# An antibody Fv against a haloacid dehalogenase-like hydrolase

The target was a haloacid dehalogenase-like hydrolase from Mycosphaerellales.

Target sequence: MATSEKNVVFDVVGTLVGYEVLNEAIDKRMGDRLRAQGIEPSFMGYTWIEVAEREYTYLSMSGKYVTFAGCFEQLFWRILFKAGIVNARDFASTDDLTYIMEEGYMKLQLRPGAS

Starting Fv, numbered sequentially along each chain: VH: QVQLQQSGPGLVKPSGTLSLTCAVSGASINRYSDLSWVRQSPGRGLEWIGGIYFGGITHYSPSLKSRVTMSVDQPKNQFSLHLTSVTAADTAVYYCAREGWSSYYWGQGTLVTVSS VL: DIQLTQSPSSLSVSVGDRVTITCRASQANTSGLAWYQQKPGKAPKLLLYAASRLASGVPSRFSGSGSGTDFTLTISSLQPEDFATYYCQHTFIEPFFGGGTKVEIK

All structures and binding effects described here were computed, not measured.

## Light Phe92→Val

Modeling suggested that light Phe92→Val loosened binding relative to the starting design. In CDR-L3, the phenyl ring had rested on target Gly70. The variant could not be placed reliably on the target, so the cause remained uncertain.

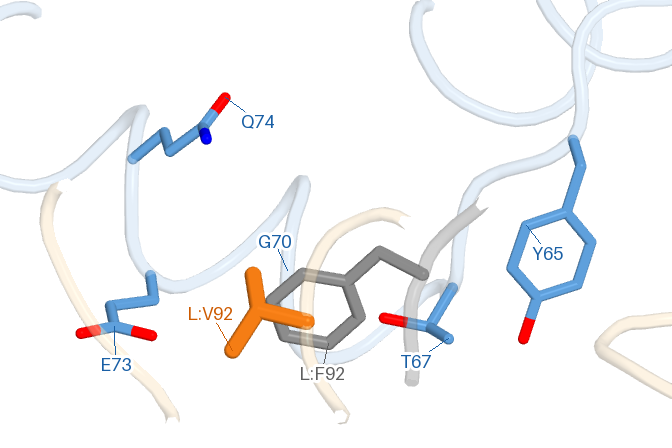
Light Phe92→Val, with the old side chain gray, the new one orange, and target residues including Tyr65, Thr67 and Gly70 blue. In every panel, a dashed line is a polar contact in that particular model; the text goes by what most predictions agree on, which may be fewer bonds.

## Light Phe92→Gly

In a word, the prediction for light Phe92→Gly was neutral. Glycine gave up target Gly70 and only grazed target Tyr65, Val66 and Thr67, implying that the ring contributed little. Phenylalanine stayed.

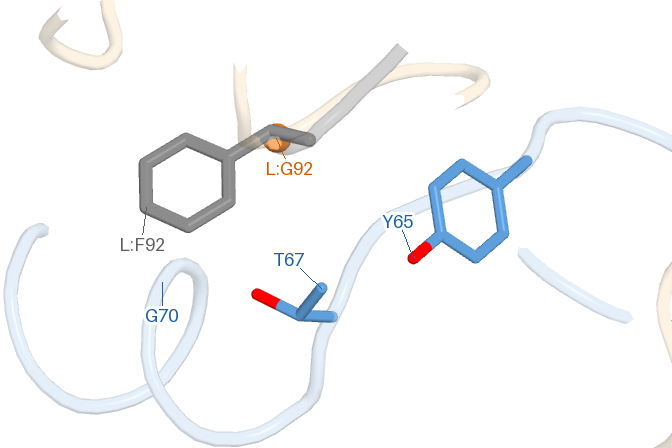
Light Phe92→Gly beside target Tyr65, Thr67 and Gly70.

## Heavy Asn30→Arg

The heavy Asn30→Arg variant was predicted to perform worse than the running best. This CDR-H1 asparagine had hydrogen-bonded to the backbone of target Leu108. Arginine may have been too long for that role, though no dependable pose emerged to show it.

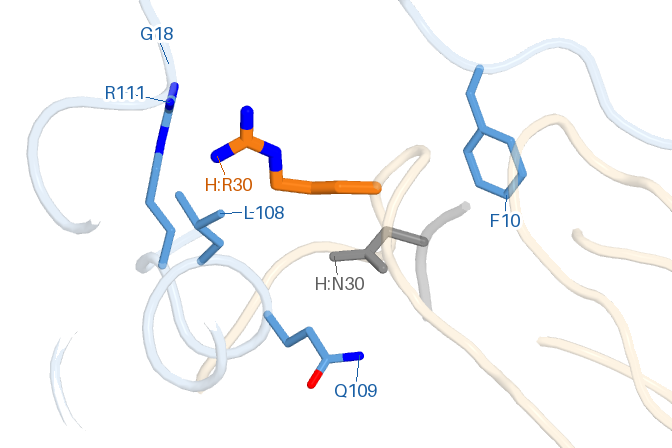
Heavy Asn30→Arg near target Leu108, Gln109 and Arg111.

## Heavy His59→Tyr

Heavy His59→Tyr amounted to a predicted improvement and was carried forward. The CDR-H2 histidine had lain against target Tyr65; tyrosine kept that contact and also reached target Ala2. The larger ring plausibly covered more surface, although the binder also shifted on the target.

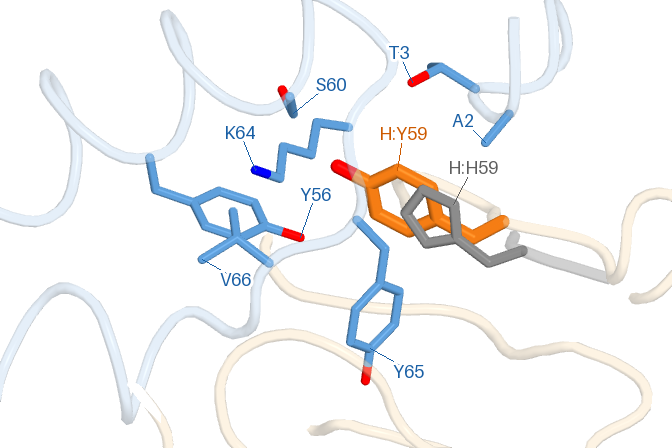
Heavy His59→Tyr with target Ala2, Lys64 and Tyr65.

## Light Phe92→Ile

With light Phe92→Ile, computed affinity held steady. Like phenylalanine in the new running best, isoleucine touched target Gly70 and hydrogen-bonded through its backbone to target Thr67, interactions that needed no aromatic ring. Heavy Tyr32 gained contact with target Ile49, but the mutation was not kept.

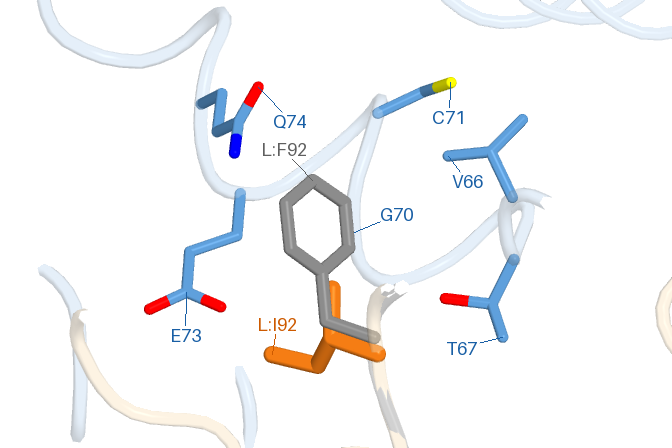
Light Phe92→Ile near target Val66, Thr67 and Gly70.

## Light Ile93→Ser

The computed verdict on light Ile93→Ser was an improved binder, which became the running best. The CDR-L3 isoleucine had only skimmed target Tyr65 and Val66, and serine skimmed Tyr65 alone. A small polar residue may have suited so peripheral a site. Heavy Tyr32 again met target Ile49, but that contact had brought no clear benefit in the preceding variant.

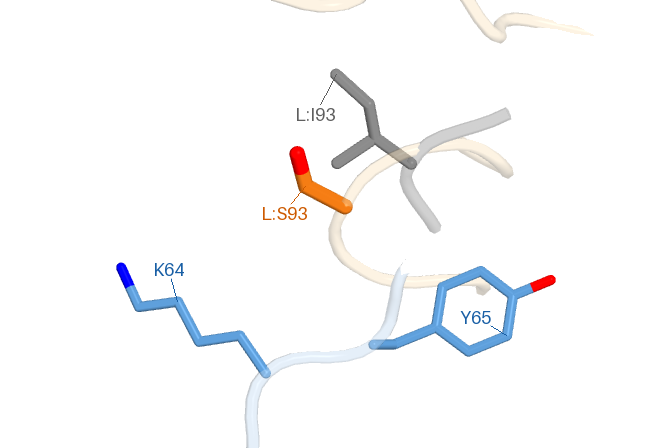
Light Ile93→Ser beside target Lys64 and Tyr65.

## Heavy Asp34→Ser

The modeled complex suggested that heavy Asp34→Ser left binding essentially unchanged, and aspartate stayed. This CDR-H1 residue had brushed target Thr67 and Gln109; serine brushed only the latter. A new salt bridge between light Arg53 and target Asp95 may have offset heavy-chain contacts lost along target Gln109 to Arg111.

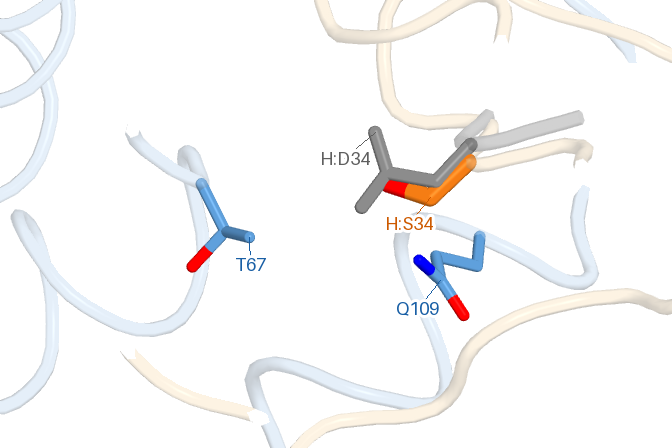
Heavy Asp34→Ser with target Thr67 and Gln109.

## Heavy Arg98→Val

Put briefly, the prediction for heavy Arg98→Val was far worse. The CDR-H3 arginine had hydrogen-bonded to the backbone of target Gln109 and leaned on target Leu110. Valine lacked both its reach and its side-chain donors, a likely explanation, although the variant yielded no trustworthy pose.

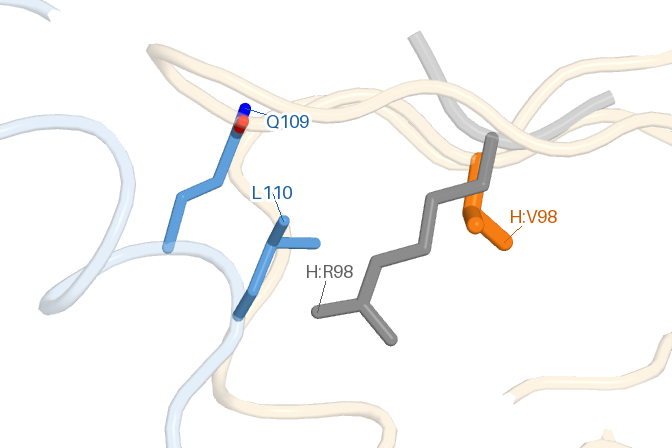
Heavy Arg98→Val, laid onto the earlier design's pose, with target Gln109 and Leu110.

## Light Phe92→Leu

The light Phe92→Leu variant was predicted to perform on par with the running best and was set aside. Phenylalanine now sat against target Val66, whereas leucine made only glancing contact with target Tyr65. Since glycine, isoleucine and leucine were all tolerated, neither size nor branching explained valine's penalty.

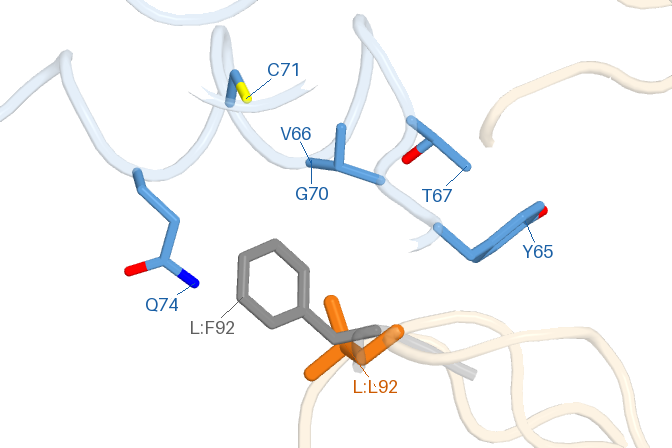
Light Phe92→Leu near target Tyr65, Val66 and Gly70.

## Heavy Trp101→Gln

Heavy Trp101→Gln was a large predicted setback. The CDR-H3 indole had spread over target helix residues Ala69, Glu73, Thr98, Met101, Glu102 and Met106, also hydrogen-bonding to Glu73. Glutamine scarcely reached target Glu102 and Met106, and the binder moved. A flexible amide presumably could not replace a broad ring against the methionines.

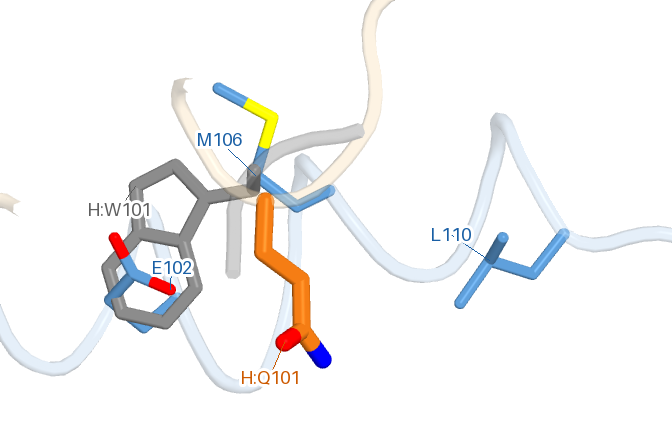
Heavy Trp101→Gln, with the old binder laid onto the new pose, near target Glu102, Met106 and Leu110.

## Heavy Asn30→Thr

With heavy Asn30→Thr, computed affinity improved, and the mutation was kept. Threonine preserved the hydrogen bond to the backbone of target Leu108 and added one to that of Gln109. Given arginine's result, a compact polar group seemed to fit here.

The binder also repositioned. Heavy Val24 met target Leu110, and heavy Gly26 and Ser33 bonded to the backbone of target Gly113 and Gln109, respectively. In exchange, heavy Tyr32 left target Gln109, and heavy Ser28 lost a hydrogen bond to target Arg111.

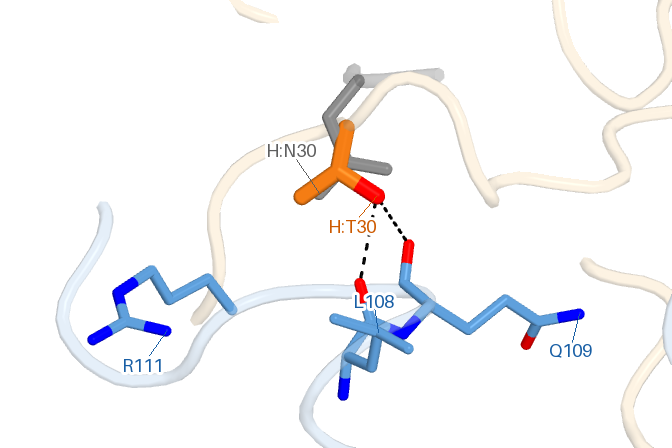
Heavy Asn30→Thr beside target Leu108, Gln109 and Arg111.

## Heavy Glu99→His

The computed verdict on heavy Glu99→His was a severely impaired binder. The CDR-H3 glutamate had hydrogen-bonded to target Tyr65 and, through its backbone, to target Gln109. Histidine retained only faint contact with Gln109, and several contacts that had arrived with heavy Thr30 vanished while others formed. Imidazole was probably a poor substitute for a carboxylate paired with the tyrosine hydroxyl.

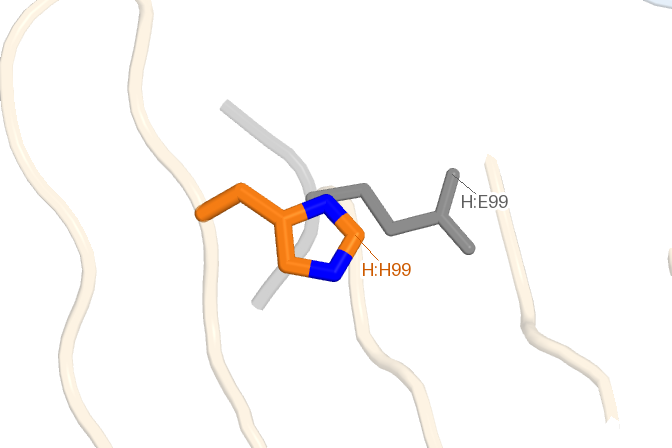
Heavy Glu99→His, with the old binder laid onto the new pose and no target residue close enough to draw.

## Heavy Ser28→Asp

The modeled complex suggested that heavy Ser28→Asp weakened binding. The backbone of this CDR-H1 residue switched partners from target Arg111 to Gln109, while heavy Gly26 moved from target Gly113 to Arg111. Heavy Thr30 lost its bond to target Leu108. The loop appeared to have slipped out of register, perhaps to accommodate the carboxylate.

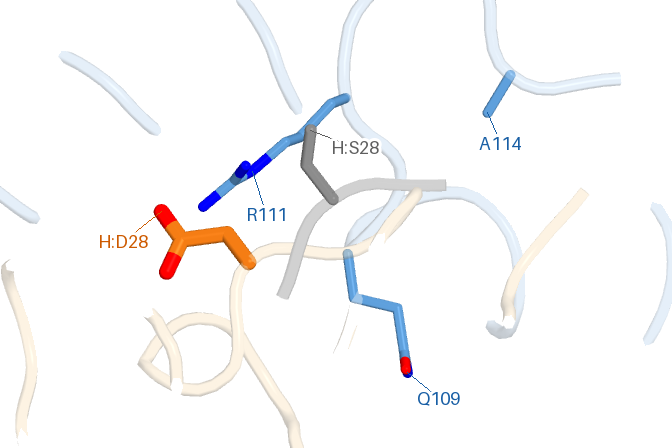
Heavy Ser28→Asp near target Gln109, Arg111 and Ala114.

## Heavy Asp34→Leu

In short, heavy Asp34→Leu was predicted to be much worse. Aspartate had lightly touched target Thr67, Phe68, Ala69, Tyr105 and Gln109, and the variant could not be positioned with confidence. Because serine had been tolerated, leucine's nonpolar bulk was a likelier cause than the lost charge.

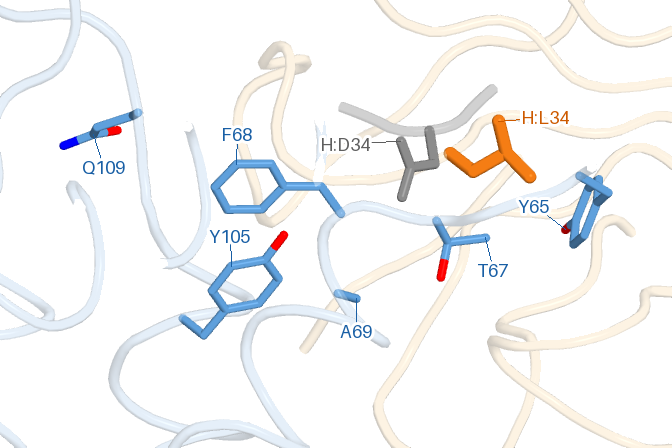
Heavy Asp34→Leu among target Thr67, Phe68, Ala69, Tyr105 and Gln109.

## Heavy Trp101→Tyr

The heavy Trp101→Tyr variant was predicted to perform worse than the running best. Tyrosine hydrogen-bonded to target Glu73 and still covered Glu73, Met101 and Glu102, but surrendered packing against target Thr98, Tyr105 and Met106. Contacts around CDR-H1 also rearranged. The penalty was milder than glutamine's, suggesting that a smaller aromatic ring did part of the indole's work.

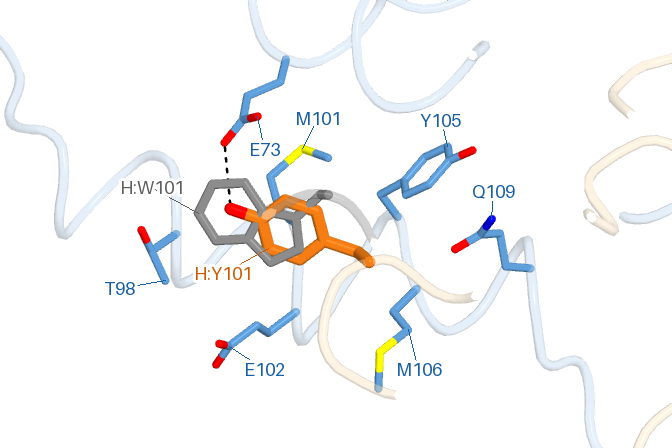
Heavy Trp101→Tyr with target Glu73, Thr98, Met101, Glu102, Tyr105 and Met106.

## The resulting design

The best design combined heavy His59→Tyr, light Ile93→Ser and heavy Asn30→Thr. It was predicted to bind far better than the starting Fv, with moderate confidence in the modeled interface.

Final sequences: VH: QVQLQQSGPGLVKPSGTLSLTCAVSGASITRYSDLSWVRQSPGRGLEWIGGIYFGGITYYSPSLKSRVTMSVDQPKNQFSLHLTSVTAADTAVYYCAREGWSSYYWGQGTLVTVSS VL: DIQLTQSPSSLSVSVGDRVTITCRASQANTSGLAWYQQKPGKAPKLLLYAASRLASGVPSRFSGSGSGTDFTLTISSLQPEDFATYYCQHTFSEPFFGGGTKVEIK

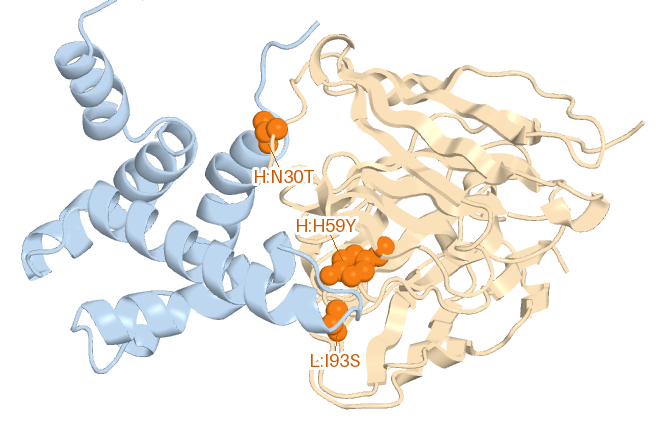
The whole final complex, with the target pale blue, the binder pale orange and the mutated side chains as orange spheres.

## What the predictions favored

The predictions favored an interface carried mainly by the heavy chain. In CDR-H3, they preferred the broad ring of Trp101 over the target helices, the long donor Arg98 against target Met106, Gln109 and Leu110, and the acceptor Glu99 at target Tyr65. In CDR-H2, heavy Tyr59 outperformed histidine, ultimately lying against target Lys64 and Tyr65 and bonding to the Lys64 backbone.

In CDR-H1, small polar residues were favored: heavy Ser28 and Thr30 along the target backbone from Leu108 to Arg111, and aspartate or serine at heavy position 34. Heavy Arg31 formed a salt bridge with target Glu53, and heavy Tyr32, Tyr53 and Phe54 supplied aromatic packing, but these were never varied. Light position 92 accepted several side chains, and light position 93 favored serine over isoleucine.

The models argued against shrinking heavy Trp101 or Arg98, and against aspartate at heavy 28, arginine at heavy 30, leucine at heavy 34, histidine at heavy 99 and valine at light 92.